# Fitting a two-helix minibinder to a lipocalin-like protein

How can a pair of helices grip a surface where oily side chains lie among charges and exposed loop backbone? A lipocalin-like domain-containing protein from *Rufibacter immobilis* poses this problem: nonpolar groups need a close fit, while polar groups need a partner or access to water.

Target sequence: MSMKKRYLFPLSLLPALLLVSCSDDEDAVSKEELLKNKRWNIAALQVTSPSSIDYYQTFAACQRDNFAQFQEGGVLLMDEGATKCNAPTPQQASGTWSLQDDLLHVEGIEALGIPADKLELTLTGITNTTLTANFTQGGLTGTLRMAVQ

Starting binder, 68 residues: QSESERNEAFIQAIERMIQELQEMLRREAREEDGKGSRERREEREFLFRFLFRLQQLLARLREERRRQ

Predicted complex (target, then binder):
Amino acid sequence: MSMKKRYLFPLSLLPALLLVSCSDDEDAVSKEELLKNKRWNIAALQVTSPSSIDYYQTFAACQRDNFAQFQEGGVLLMDEGATKCNAPTPQQASGTWSLQDDLLHVEGIEALGIPADKLELTLTGITNTTLTANFTQGGLTGTLRMAVQ
Amino acid sequence: QSESERNEAFIQAIERMIQELQEMLRREAREEDGKGSRERREEREFLFRFLFRLQQLLARLREERRRQ
């Protein structure tokens, strides 16, 4: 019995090691966690089909500081940033978002300066500070890049 | 590359896109499968909004070009 008690001492450390192993599972930060609760600016927006246009060139300086924040409960907060292009525009507007695998669905997004009410984005990459996505909407294809403010 | 040359190239890119969108919408109107699902109707609405925004932008850019 005494020898089993000494081996049980190392066995007690196994639960602590299991807790460390759970930390390894936490290394896989989900796309949703990378996306949520950050201030995302549009950094590039390109339409590639049916013809090529750098749509980000259409953004006035006062639009370029607008940001999106993906909040809890599928709320998409949009903010005019430090400058407004039109003084009567509310400082903030609200839309919706959902994410399933790599498919990011957003609605109510005209406050970001995109001429669309909704958009389906296929995430091609996301980090702590950047995201890239492709879209196909209404026969158009293109790419979006966003960066954390 | 002068700013004037970049602006002219951009105006031409917008003009080309407007022509493409108008042709896409015209084809949709002719086809019998234009009795669309909600999804197809939403796609046409997207194209109309995009077209309208580009037309407004083009008018603004042409006016700015005139001013220079």

All structures and binding outcomes here were predicted by computation, and none was measured in an assay. Each mutant carried one change and was compared with the template, the best design up to that point.

## Methionine in place of Glu20

In the binder's first helix, Glu20 rested against target Pro50. Methionine there was predicted to be deleterious. It touched the same proline, so the change probably gave up a water-friendly charge for little extra packing.

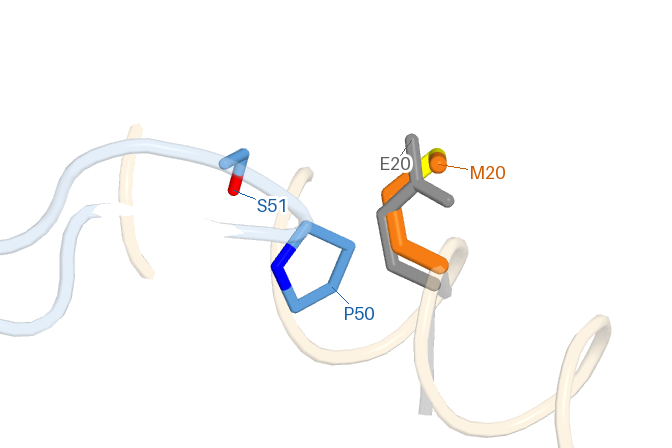
Methionine (orange) in place of Glu20 (gray), beside target Pro50 and Ser51 (blue). These views use one predicted model apiece and draw its polar contacts as dashes; the text follows the consensus of the predictions, so the two can differ.

## Valine in place of Leu57

Leu57, in the binder's second helix, contacted target Thr58. Valine brought a predicted gain, and this mutant became the template. The threonine contact remained, while binder Phe46, Arg49 and Arg53 newly reached target Leu119, Pro115 and Tyr55, respectively. A shorter side chain may have let the helix settle closer.

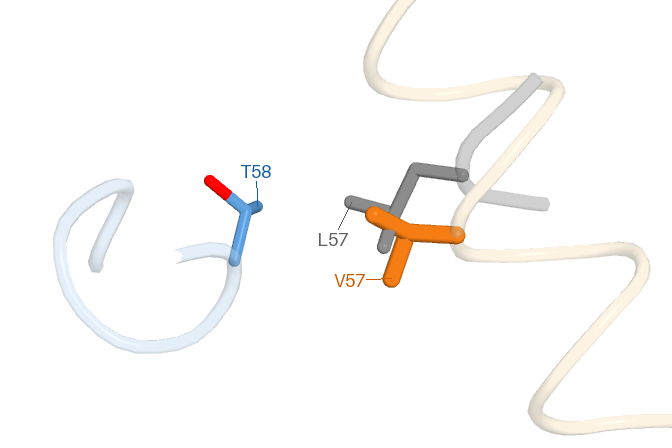
Valine in place of Leu57, with target Thr58.

## Glutamine in place of Arg49

The binder's Arg49 formed a salt bridge with target Glu110 and lay against Pro115. Glutamine was predicted to diminish binding. Shorter and uncharged, it only grazed the target's Pro115 to Asp117 loop, and the missing bridge was the likely cost.

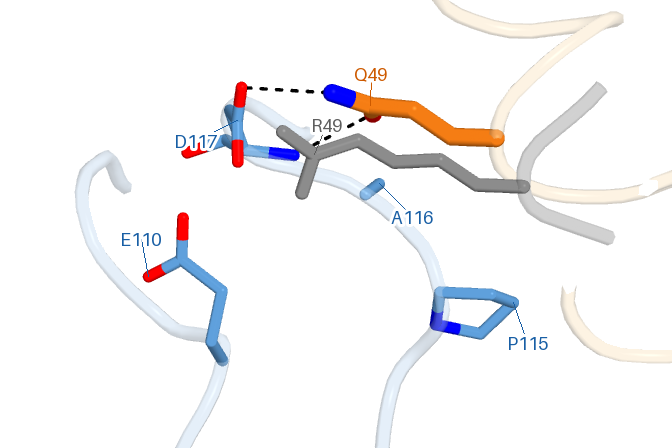
Glutamine in place of Arg49, near target Glu110, Pro115, Ala116 and Asp117.

## Methionine in place of Arg53

Binder Arg53 leaned on target Tyr55 and Thr58 and hydrogen-bonded to the Gly113 backbone. A predicted loss followed with methionine, which touched only target Pro115. Its side chain cannot donate a hydrogen bond, suggesting that this spot called for more than nonpolar bulk.

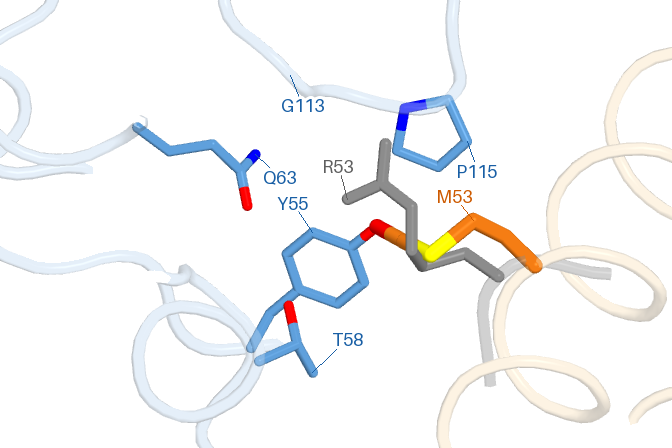
Methionine in place of Arg53, among target Tyr55, Thr58, Gly113 and Pro115.

## Alanine in place of Phe50

The ring of binder Phe50 sat among target Tyr55, Pro115 and Leu140. Cutting it back to alanine was predicted to be deleterious. The remaining methyl group scarcely reached the proline, presumably leaving a hydrophobic hollow unfilled.

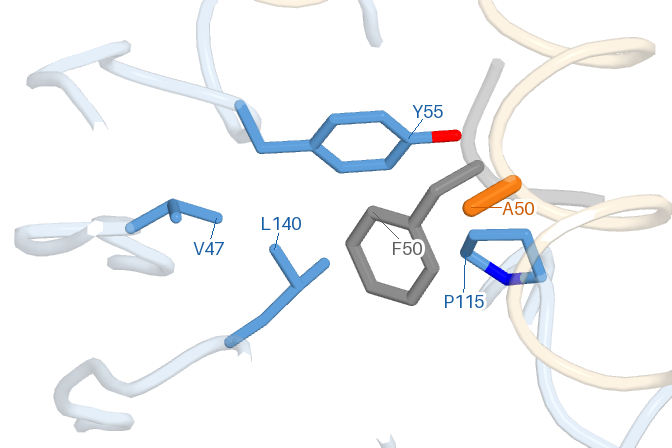
Alanine in place of Phe50, with target Val47, Tyr55, Pro115 and Leu140.

## Glutamine in place of Phe10

Early in the binder's first helix, Phe10 covered target Ile53 and Gln57. Glutamine gave a predicted loss. It left the isoleucine and merely brushed target Gln57 and Thr58, a flexible amide apparently being a poor substitute for a broad, flat ring.

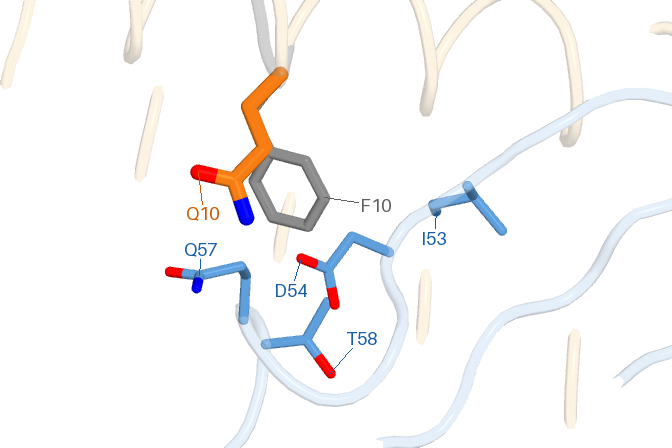
Glutamine in place of Phe10, near target Ile53, Gln57 and Thr58.

## Leucine in place of Met17

Binder Met17 lay across target Val47, Pro50, Ser51 and Ile53. Leucine was predicted to boost binding, and it joined Val57 in the template. It kept all but the serine contact, while binder Leu21 reached target Pro50 and binder Phe50 reached target Phe135. Its shorter reach may have allowed these neighbours a closer fit.

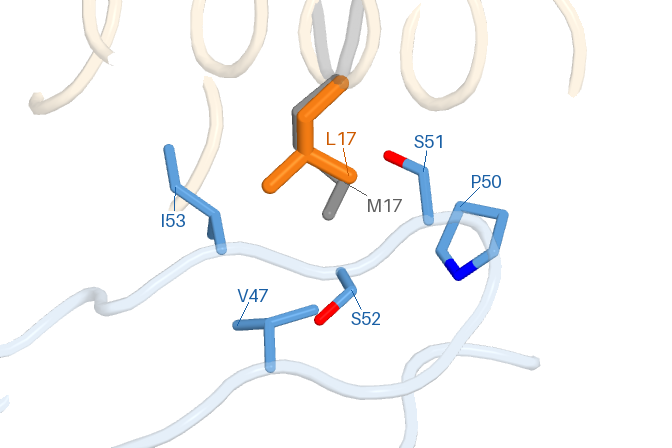
Leucine in place of Met17, against target Val47, Pro50, Ser51 and Ile53.

## Tyrosine in place of Phe50

Binder Phe50 now touched target Val47, Tyr55, Pro115, Phe135 and Leu140, with a backbone hydrogen bond to Tyr55. Tyrosine produced a large predicted loss. The hydrogen bond and the Val47 and Phe135 contacts vanished, and binder Phe46 lost target Leu119 and Phe135. The snug, oily hollow probably had neither room nor a partner for the hydroxyl.

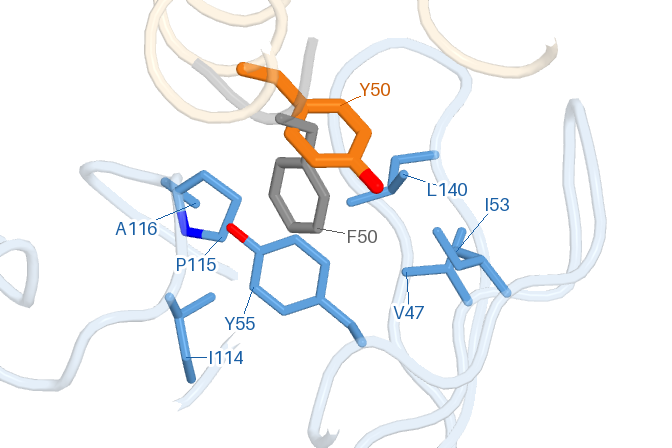
Tyrosine in place of Phe50, among target Val47, Tyr55, Pro115 and Leu140.

## Histidine in place of Arg53

In this template, binder Arg53 contacted target Tyr55, Thr58 and Pro115, hydrogen-bonding to Thr58 and the Gly113 backbone. Histidine was predicted to be neutral, so arginine stayed. The ring met target Tyr55 and Pro115 and hydrogen-bonded to the tyrosine. Unlike methionine, it offered a replacement polar link, which may explain the tolerance.

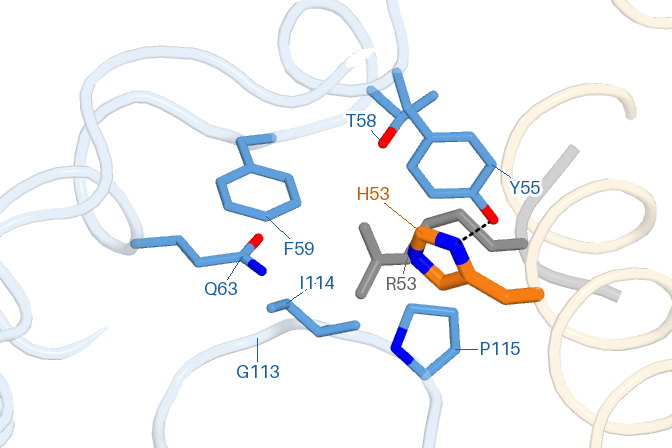
Histidine in place of Arg53, with target Tyr55, Thr58, Gly113 and Pro115.

## Leucine in place of Phe10

Binder Phe10 still rested on target Ile53 and Gln57. With leucine, binding was predicted to diminish. Both contacts survived and target Thr58 was added, but binder Leu17 lost target Ile53, and the salt bridge from binder Glu42 to target Lys118 broke. Taken with glutamine, this suggested that the ring's shape helped seat the binder.

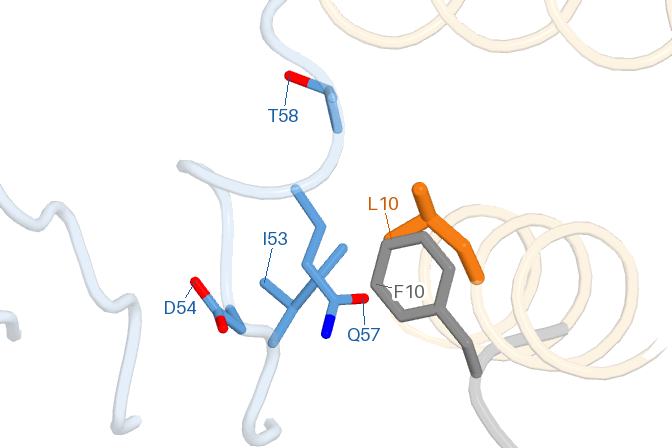
Leucine in place of Phe10, beside target Ile53, Gln57 and Thr58.

## Arginine in place of Glu45

Glu45, on the binder's second helix, had no lasting contact with the target. Arginine was predicted to be deleterious, even though it formed a salt bridge with target Asp117. Binder Phe46 lost target Phe135, and binder Phe50 lost its backbone hydrogen bond. A peripheral charge pair perhaps could not repay disturbance at the centre.

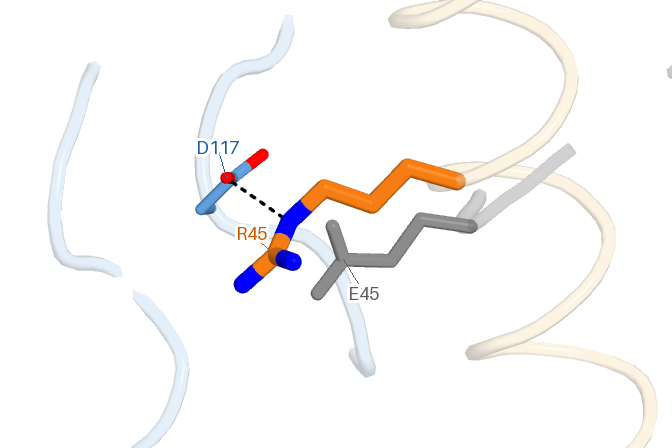
Arginine in place of Glu45, with target Asp117.

## Valine in place of Phe50

Binder Phe50 spanned the target's hollow, from Val47 and Tyr55 to Pro115, Phe135 and Leu140. The outcome with valine was a predicted loss. Only the Leu140 contact remained, so, like alanine, it seemed too small despite being nonpolar.

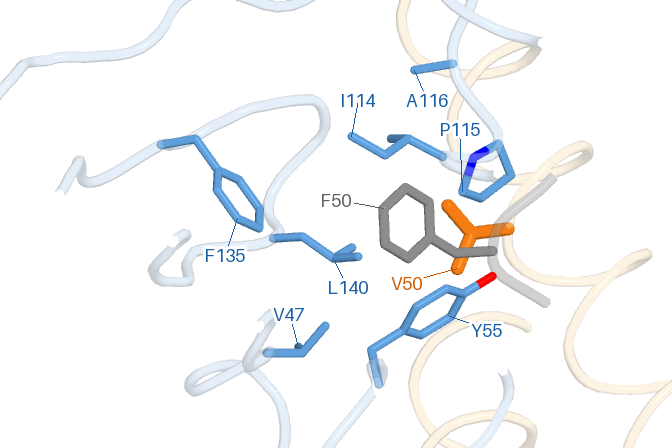
Valine in place of Phe50, with target Val47, Tyr55, Pro115, Phe135 and Leu140.

## Tyrosine in place of Glu20

Binder Glu20 touched only target Pro50. Tyrosine was predicted to diminish binding sharply. It added contact with target Leu140 and a hydrogen bond to the Gly139 backbone, but the binder shifted, pulling its Leu17 off target Val47 and its Leu21 and Met24 off Pro50. The bulky ring probably won its contacts at its neighbours' expense.

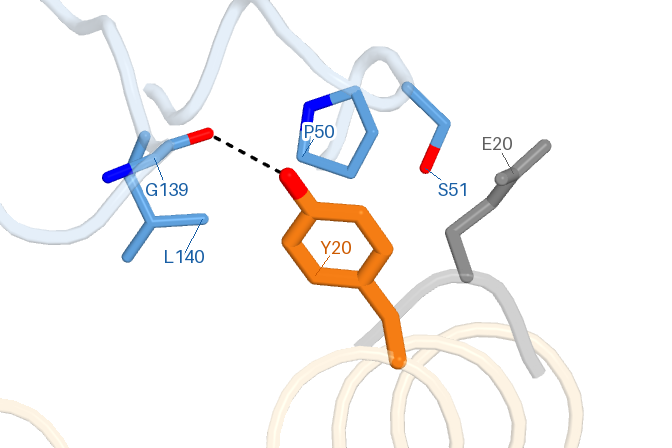
Tyrosine in place of Glu20, near target Pro50, Gly139 and Leu140.

## Histidine in place of Arg49

Binder Arg49 paired with target Glu110 and rested on Pro115. Histidine led to a predicted loss. It hydrogen-bonded to the glutamate and touched target Ala116, but formed no salt bridge, and binder Glu42 lost its bridge to target Lys118. As with glutamine, a shorter, largely uncharged side chain seemed insufficient.

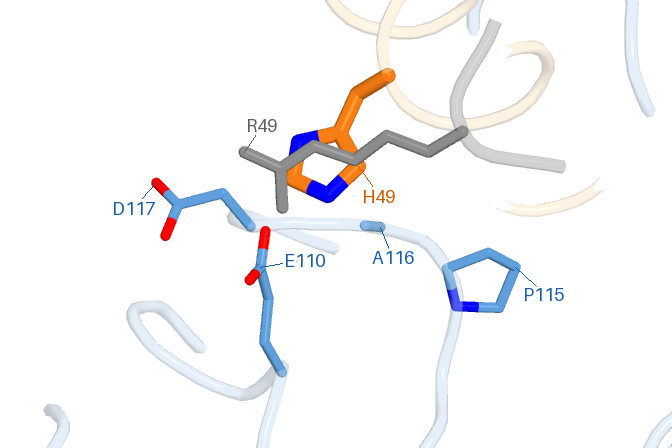
Histidine in place of Arg49, with target Glu110, Pro115 and Ala116.

## Lysine in place of Ala13

Ala13, on the binder's first helix, touched target Ile53. The change to lysine was predicted to be neutral and was not kept. Lysine held that contact, though binder Leu17 lost its own to the isoleucine. The charged tip could presumably remain in water.

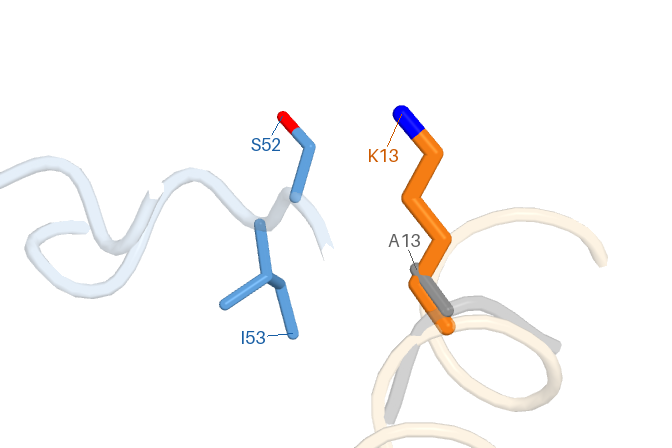
Lysine in place of Ala13, beside target Ser52 and Ile53.

## Glutamate in place of Leu17

Binder Leu17 nestled against target Val47, Pro50 and Ile53. Glutamate made no clear difference to predicted binding, so leucine remained. It lost the valine contact but kept the others and hydrogen-bonded to the side chain and backbone of target Ser51. These bonds plausibly offset the reduced packing.

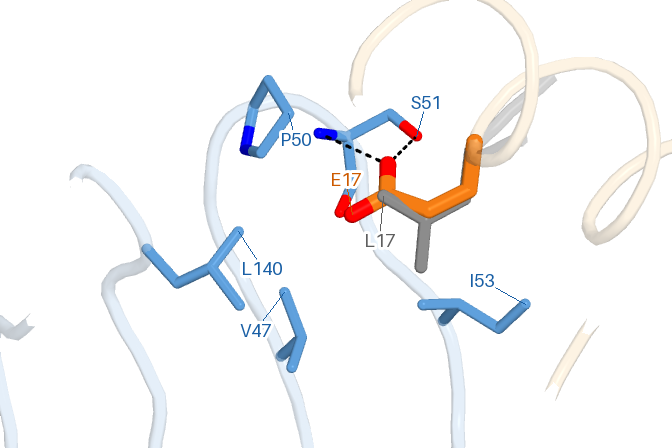
Glutamate in place of Leu17, with target Val47, Pro50, Ser51 and Ile53.

## Tyrosine in place of Phe46

Binder Phe46 lay among target Ala116, Leu119, Phe135, Gln137 and Leu140. Tyrosine was predicted to be strongly deleterious. It no longer reached Leu119 or Phe135, and binder Leu17 and Phe50 both lost target Val47. The hydroxyl likely kept the ring from seating deeply, loosening both helices.

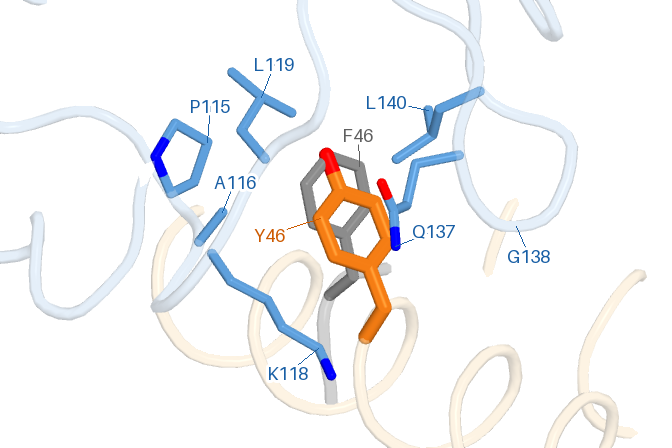
Tyrosine in place of Phe46, among target Ala116, Leu119, Gln137 and Leu140.

## The best design

The best design carried valine in place of Leu57 and leucine in place of Met17. It was predicted to bind far better than the starting binder, and its interface was modelled with confidence.

Final sequence: QSESERNEAFIQAIERLIQELQEMLRREAREEDGKGSRERREEREFLFRFLFRLQQVLARLREERRRQ

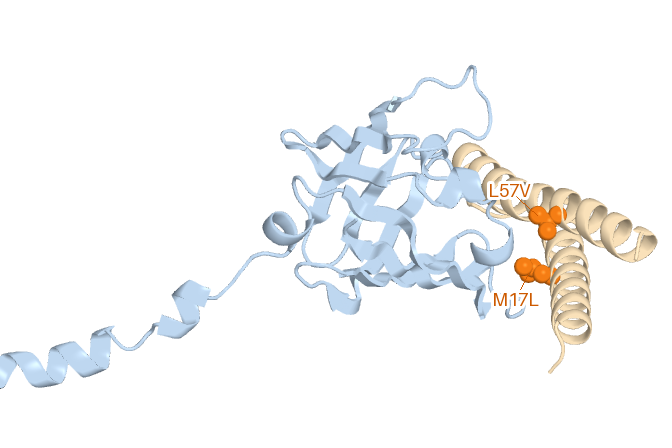
The final complex, with the target pale blue, the binder pale orange and the changed side chains as orange spheres.

## What this target wants

The predictions favoured phenylalanine at binder positions 46 and 50, filling the hydrophobic surface around target Pro115, Leu119, Phe135 and Leu140, and at position 10, covering target Ile53. Around these rings, they favoured arginine at binder position 49 for target Glu110, and a hydrogen-bonding arginine or histidine at 53. Shorter side chains suited binder positions 57 and 17: valine at the former, and leucine or a hydrogen-bonding glutamate at the latter. Position 13 accepted alanine or lysine.

The predictions argued against a hydroxyl on either central ring, smaller side chains at binder positions 10 and 50, methionine or tyrosine at 20, and arginine at 45. A new hydrogen bond or salt bridge was no guarantee of a predicted gain when the surrounding packing suffered.